Scientist: The target is a Streptococcus DNA/RNA non-specific endonuclease/pyrophosphatase/phosphodiesterase domain-containing protein, or possibly one domain of it.

Target sequence: MGNWILNHAQRVLIFNLRTAMSQKRESKLTYDPVGWHNYKFFYGDGKKEAWLMSQGHLIGYQFSGLNDEKKNLVPMTNWLNAGTYYGTDNTNQESMLYYENRLDSWLANHPNYYLDYKVTPIYQKDELIPRQIELQYVGIDEKGKLLEIKVGGSKEKVDQYSVTHVVLDNVSANAEINYLDGTAKNTVENKEEKAKKEAEEKAKKEAEEKEAAEKKEIREAGLQW

Starting minibinder: MRRYVVVGVTEGDDPEGRRVIETSAFAGPNPAELLRRALEAYEEYVAEGRNPFISPDADPVRD

A model of the two together, with the target as the first chain:
Amino acid sequence: MGNWILNHAQRVLIFNLRTAMSQKRESKLTYDPVGWHNYKFFYGDGKKEAWLMSQGHLIGYQFSGLNDEKKNLVPMTNWLNAGTYYGTDNTNQESMLYYENRLDSWLANHPNYYLDYKVTPIYQKDELIPRQIELQYVGIDEKGKLLEIKVGGSKEKVDQYSVTHVVLDNVSANAEINYLDGTAKNTVENKEEKAKKEAEEKAKKEAEEKEAAEKKEIREAGLQW
Amino acid sequence: MRRYVVVGVTEGDDPEGRRVIETSAFAGPNPAELLRRALEAYEEYVAEGRNPFISPDADPVRD
Repeated sequence: MGNWILNHAQRVLIFNLRTAMSQKRESKLTYDPVGWHNYKFFYGDGKKEAWLMSQGHLIGYQFSGLNDEKKNLVPMTNWLNAGTYYGTDNTNQESMLYYENRLDSWLANHPNYYLDYKVTPIYQKDELIPRQIELQYVGIDEKGKLLEIKVGGSKEKVDQYSVTHVVLDNVSANAEINYLDGTAKNTVENKEEKAKKEAEEKAKKEAEEKEAAEKKEIREAGLQW
Repeated sequence: MRRYVVVGVTEGDDPEGRRVIETSAFAGPNPAELLRRALEAYEEYVAEGRNPFISPDADPVRD
């Protein structure tokens, strides 16, 4: 059974039968999720690198006030978590951030209504890293009537109960992720190293061509006497 | 009017880390209503294992 916490920007209620009155909030995370491995990988054109993974909140901190709850954290690529390789891009419909910001805005614009929001990590068999995250959300008016919420984008699918479903992939184009154990490999070559290899190969080829040309000259000189 | 949130976590059975099956938030202006709905969801989860707003997953994901 998990902790039940009632939280709001101006007010926090924390329920835990064993620690209800002494729960701490930390400025940084002190726990690694299961399968946590991180790497600084090159991305895009290979000029810059960024950390591949974030310890992603399933229910965002802006909703829950939970920063360090292990059962609310899973390894997510920064692409899934924040919409880009480095930093944030809240316009990227492939990211959690896109939906979290817009659902927060929906709540702000409907102060008398309710939001029911569920986040489900999807794993294959014994894998430690979820391959996908499913988001489900529905609004509820003052009288308990279900309200369809669409925050935009092509990934939203509404079911027969007015619940909107979104499935996001836990991927990053610059990595091949081993979901079984959480390890990964960079798929983008460092631009500096690539240029260095090309210069070395060019120099090697030019040296081989020079040697071949010198051997040809010697043979032709010998043949003429 | 202020906004309140009840967060629920359903534990997984991963032997070493207890993978999370789902995490949910029910947010709104009336904390008594939030707590009542949270209790209903918990009771339904224990008794039947599913309801439309808090149901787990069990099945393969479809796009």

Colleague: All structures and binding effects here are computed, not measured.

Scientist: Does Tyr4→Ile in the binder improve recognition of the target?

Colleague: No, predicted recognition worsens. Tyr4, in the binder's first strand, has no consistent target contact, and the isoleucine variant cannot be reliably placed on the target. The ring may support the binder's own fold, but contacts don't explain the loss.

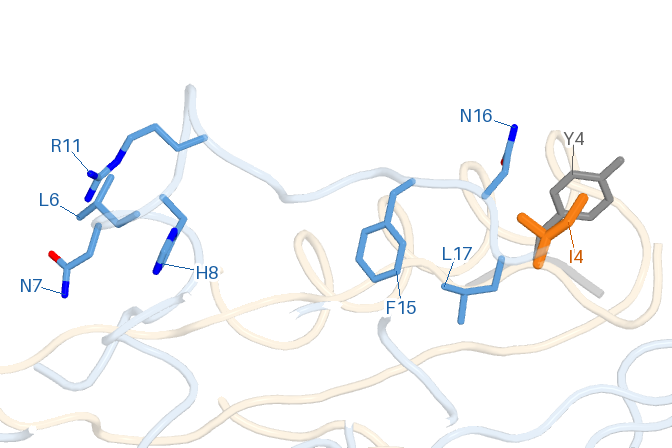
Tyr4→Ile, with the old side chain gray, the new one orange, and target residues including Leu6, Phe15 and Leu17 blue. Throughout, dashed lines are the polar contacts of just the one model drawn; only those that persist from model to model count as bonds in the text.

Scientist: Does Val6→Met lose or gain affinity relative to the parent, the best design so far?

Colleague: Neither, by prediction. This first-strand valine only grazes target Trp4, while the longer methionine rests against target Leu13 in a shifted pose. The new hydrophobic contact brings no clear benefit, so valine stays.

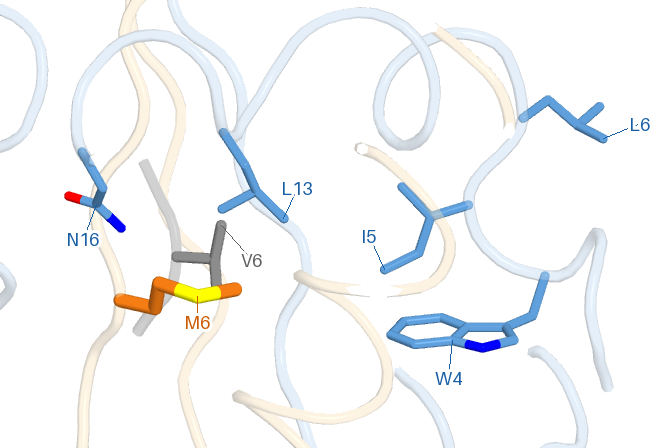
Val6→Met, with target Trp4, Leu6 and Leu13.

Scientist: I'm thinking about Met1→Leu. Is it worth it?

Colleague: Not for binding; no change is expected. At the binder's N-terminus, methionine just brushes target Pro111 and Asn112. With leucine the pose moves and that touch disappears, suggesting it contributes little. The parent stands.

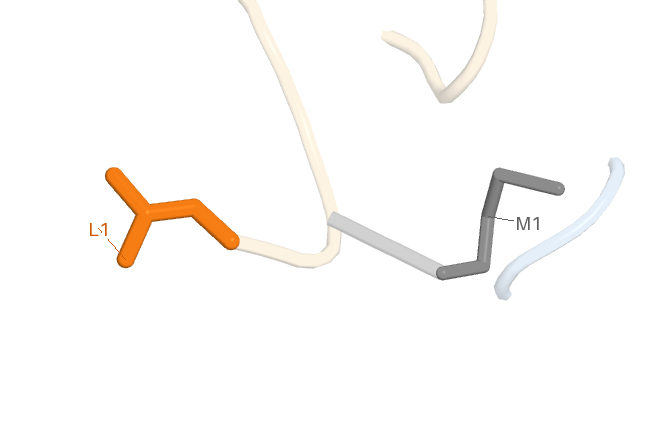
Met1→Leu, with the old binder overlaid on the new pose.

Scientist: What does Pro29→Lys do to binding?

Colleague: It weakens predicted binding. The binder's loop proline lies against target Asn112 and Tyr114. Lysine stays against Asn112 and hydrogen-bonds to it, but leaves the tyrosine, while a shift brings binder Arg37 onto target Ile140. Those additions apparently cannot replace proline's rigidity or its fit against the aromatic ring, so proline is kept.

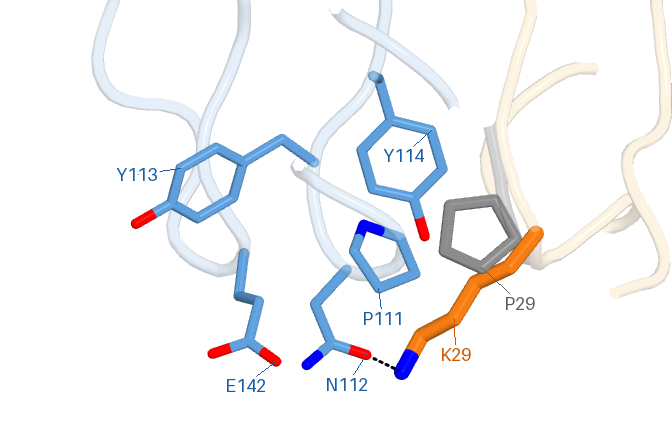
Pro29→Lys, with target Pro111, Asn112 and Tyr114.

Scientist: Does Ser24→Arg + Ala27→Ile confer better recognition?

Colleague: Yes, predicted recognition improves greatly, and this becomes the parent. Both positions lie in the binder's second strand, which pairs with a target strand through backbone hydrogen bonds. Arg24 keeps serine's contact with target Lys118 and adds a salt bridge to target Asp116. Ile27 keeps alanine's contact with target Leu107 and its backbone bond to target Leu115, but its larger side chain also meets target Phe63 and Leu115.

As the pose adjusts, binder Arg37 reaches target Ile140, binder Val7 leaves target Ser64, and binder Phe26 leaves target Tyr114 and Leu115. Charge pairing and a better-filled hydrophobic patch are both plausible causes, and this step cannot divide the credit.

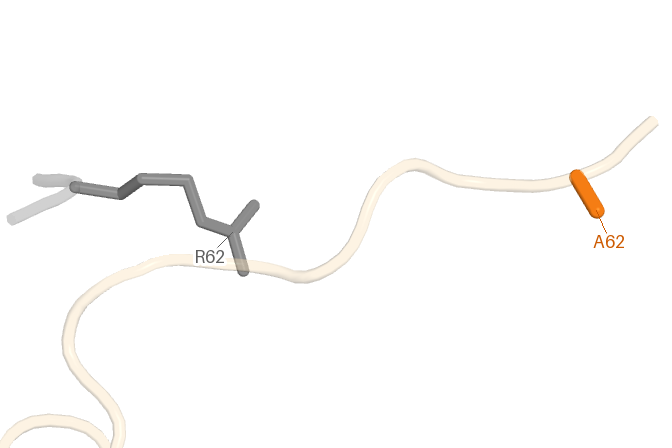
Arg62→Ala, with the old binder overlaid on the new pose.

Scientist: Does Ile27→Asn gain or lose affinity?

Colleague: The Arg62→Ala step belongs before that double mutation, so the conversation is given below in full and in order.

Scientist: Taking the starting design as the parent, does Arg62→Ala improve recognition?

Colleague: No, predicted recognition is unaffected. In the binder's C-terminal loop, neither residue holds a lasting target contact, although the pose shifts. That mutation is not carried forward; Ser24→Arg + Ala27→Ile is.

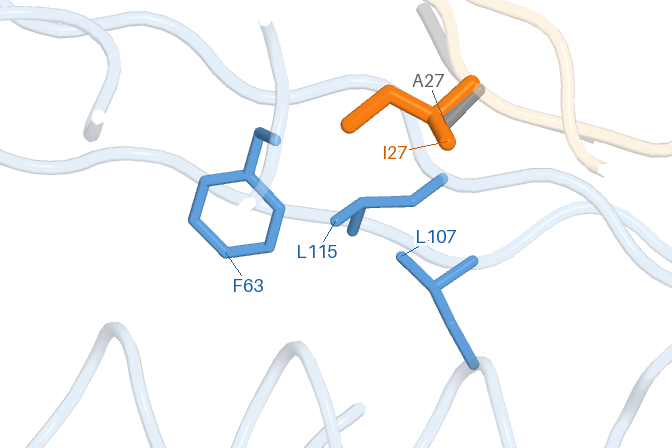
Ala27→Ile, with target Phe63, Leu107 and Leu115.

Scientist: On the new parent, then, is Ile27→Asn worth making?

Colleague: Probably not; binding is predicted to fall. Asparagine keeps the backbone pairing, still touches target Phe63 and Leu107, and hydrogen-bonds to the Phe63 backbone, but loses the packing against target Leu115. In the altered pose, binder Arg2 replaces Arg3 at target Asp104 and Leu107, binder Tyr4 meets target Phe63, and binder Glu11 no longer lies against target Lys71. A polar amide is probably costly to bury in this oily patch. Isoleucine stays.

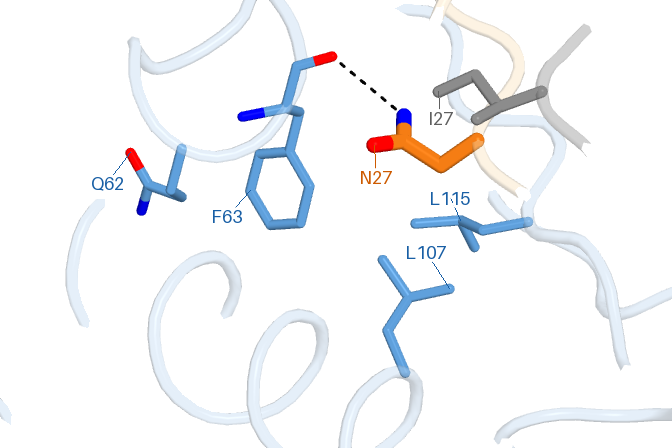
Ile27→Asn, with target Gln62, Phe63, Leu107 and Leu115.

Scientist: What does Arg24→Lys do?

Colleague: It weakens modelled binding. Lysine still touches target Lys118 but loses the salt bridge to target Asp116. The binder shifts, its Arg3 bonding to the target Asp104 backbone, its Arg18 meeting target Val34 and its Glu22 leaving target Thr120. Positive charge alone seems insufficient, perhaps because arginine's longer reach and forked tip suit the carboxylate better. Arginine is retained.

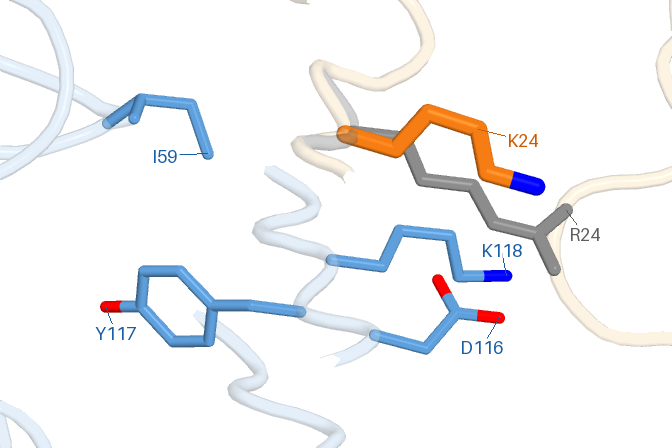
Arg24→Lys, with target Asp116, Tyr117 and Lys118.

Scientist: Does Thr23→Val improve recognition?

Colleague: Yes, computed recognition improves, and valine joins the parent. Both residues, in the binder's second strand, sit against target Leu58 and Ile59 and share a backbone bond with target Val119. The pose moves, but these partners are unchanged. Valine has a methyl where threonine has a hydroxyl, which probably suits those nonpolar neighbours better.

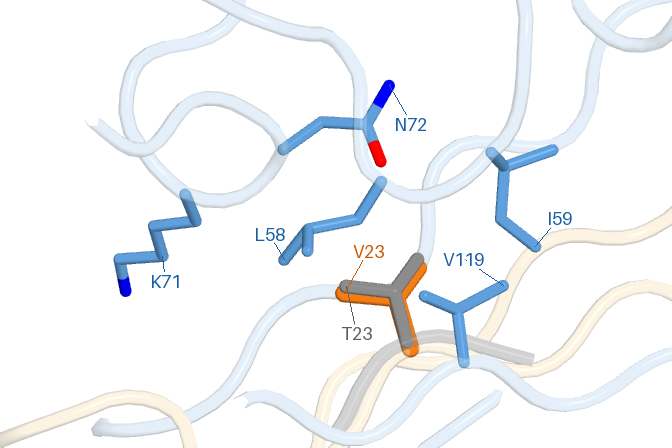
Thr23→Val, with target Leu58, Ile59 and Val119.

Scientist: Does Val5→Ser + Asp57→Ile lose or gain affinity?

Colleague: Neither is predicted. In the binder's first strand, Val5 touches target Ser64, whereas serine hydrogen-bonds to the backbones of target Arg18 and Phe63. In the binder's last loop, Asp57 has no regular partner, whereas isoleucine meets target Glu69. The shifted pose also puts binder Ile54 against target Ile14. The mutations could be neutral or could cancel out, and neither is kept.

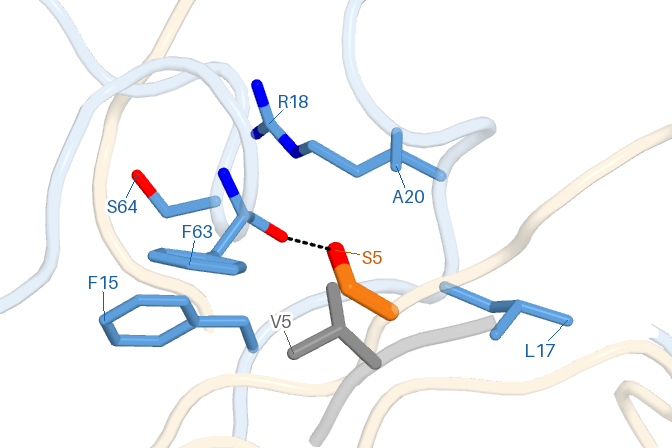
Val5→Ser, with target Arg18, Phe63 and Ser64.

Scientist: How about Ala25→Ser + Pro52→Arg? Worth it?

Colleague: Not for binding, which is expected to stay level. Serine preserves the second-strand alanine's contact with target Ile59 and backbone pairing with target Tyr117, adding a hydrogen bond to that same backbone. Position 52, in the binder's third strand, makes no sustained contact either way. The added bond may only repay the cost of taking a hydroxyl out of water. The parent is unchanged.

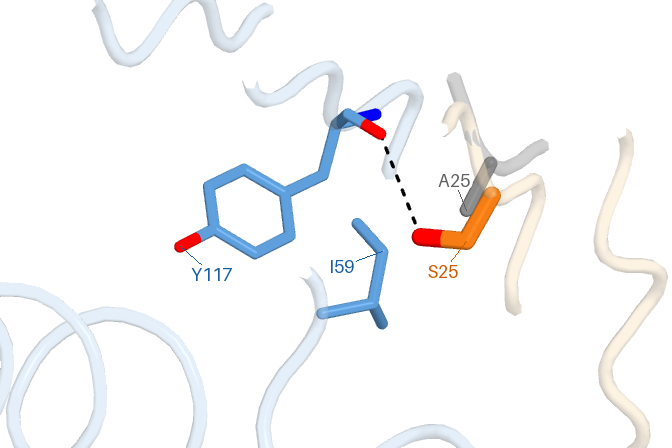
Ala25→Ser, with target Ile59 and Tyr117.

Scientist: What does Asp59→Val do to binding?

Colleague: It strengthens predicted binding and is carried forward. Neither residue, in the binder's last loop, consistently touches the target. The pose shifts and brings binder Arg24 near the like charge of target Lys118, hardly an obvious benefit. The contacts don't account for this gain.

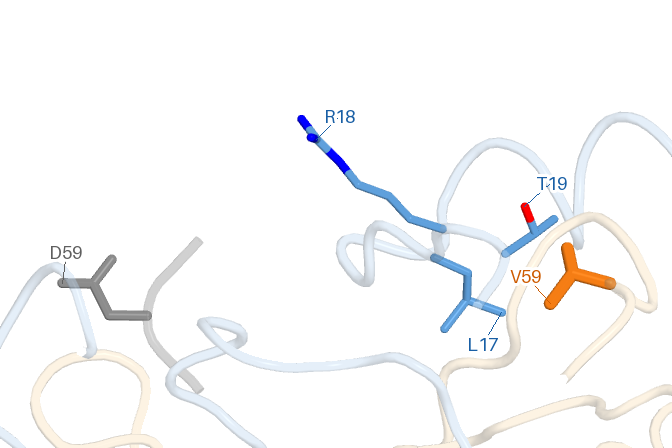
Asp59→Val, with the old binder overlaid on the new pose and target Leu17, Arg18 and Thr19.

Scientist: Does Pro56→Val give better recognition?

Colleague: No, predicted recognition worsens sharply, so proline stays. Neither residue in this binder loop engages the target steadily. In the changed pose, binder Tyr45 meets target Val12, and binder Arg24 moves away from the charge of target Lys118, neither of which explains the loss. Proline may hold the loop in a useful shape.

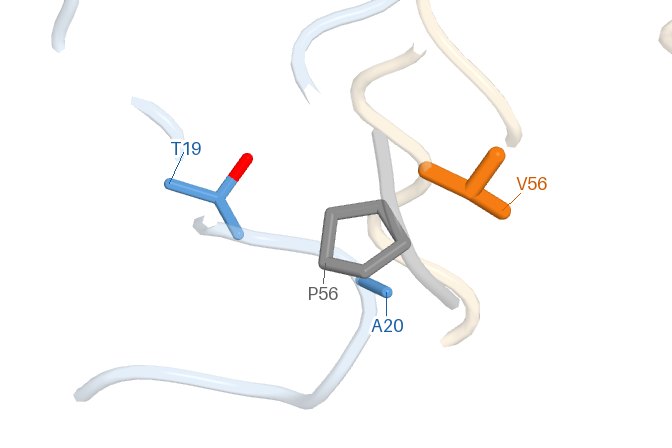
Pro56→Val, with the old binder overlaid on the new pose and target Thr19 and Ala20.

Scientist: Does Ser55→Phe gain or lose affinity against the parent?

Colleague: Predicted affinity is about the same. The binder's loop serine only skims target Leu17, while phenylalanine lies against target Leu66, Glu69 and Lys71. The binder resettles, with its Ala58 on target Leu66 and its Val59 backbone bonded to target Ser64 and Gly65. Rearranging may cost as much as these contacts provide. Serine remains.

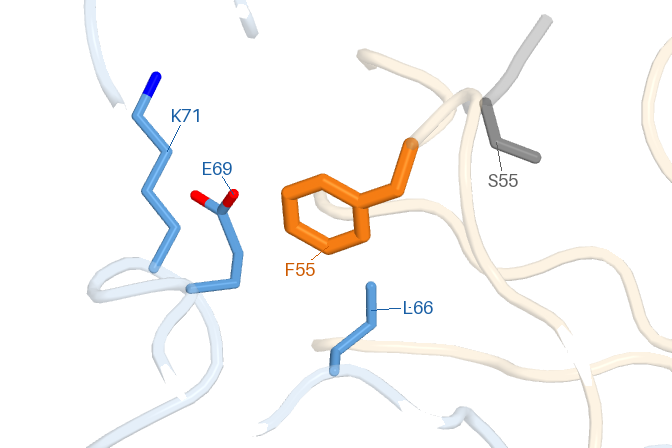
Ser55→Phe, with the old binder overlaid on the new pose and target Leu66, Glu69 and Lys71.

Scientist: Is Val9→Ile + Asn30→Asp worthwhile?

Colleague: No change in binding is expected. In the binder's first strand, Val9 touches target Phe15 and Lys71, while isoleucine keeps only Lys71. At binder loop position 30, both asparagine and aspartate lean on target Tyr114. Together, the extra bulk and charge bring no evident advantage, and the parent stands.

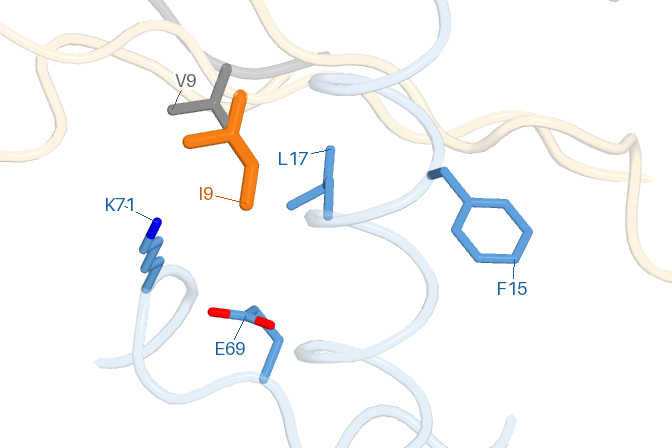
Val9→Ile, with target Phe15, Leu17, Glu69 and Lys71.

Scientist: Which design comes out best overall?

Colleague: The one carrying Thr23→Val + Ser24→Arg + Ala27→Ile + Asp59→Val. It is predicted to bind far better than the start, with a confidently modelled interface.

Final sequence: MRRYVVVGVTEGDDPEGRRVIEVRAFIGPNPAELLRRALEAYEEYVAEGRNPFISPDAVPVRD

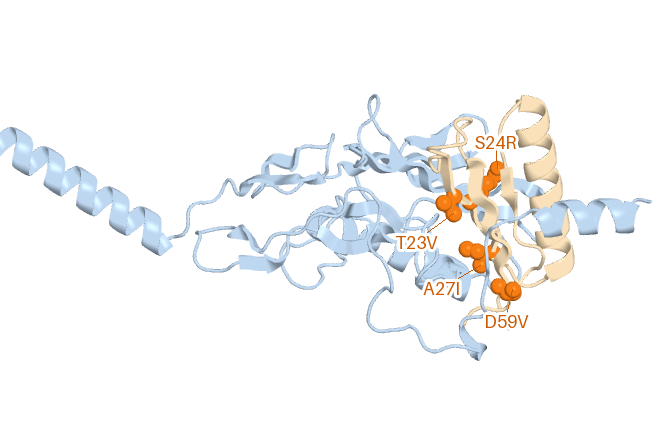
The final complex, with the target pale blue, the binder pale orange and side chains that differ from the start as orange spheres.

Scientist: So what does this target want from a binder?

Colleague: The predictions favor a binder strand whose residues 23, 25 and 27 pair with the backbone of target Val119, Tyr117 and Leu115. Along it, they favor nonpolar valine at 23 against target Leu58 and Ile59, arginine at 24 reaching target Asp116, and isoleucine at 27 among target Phe63, Leu107 and Leu115. A small alanine suffices at 25. Around that core, binder Arg3, Glu11 and Glu22 form modelled salt bridges with target Asp104, Lys71 and Lys118, though no step mutates them.

They also favor binder Pro29 against target Tyr114, and binder Tyr4, Pro56 and Val59 despite their lack of steady target contacts. They disfavor polar replacements at 23 and 27, lysine at 24 or 29, isoleucine at 4 and especially valine at 56. Extra contacts around the edge of the interface do not by themselves improve predicted binding.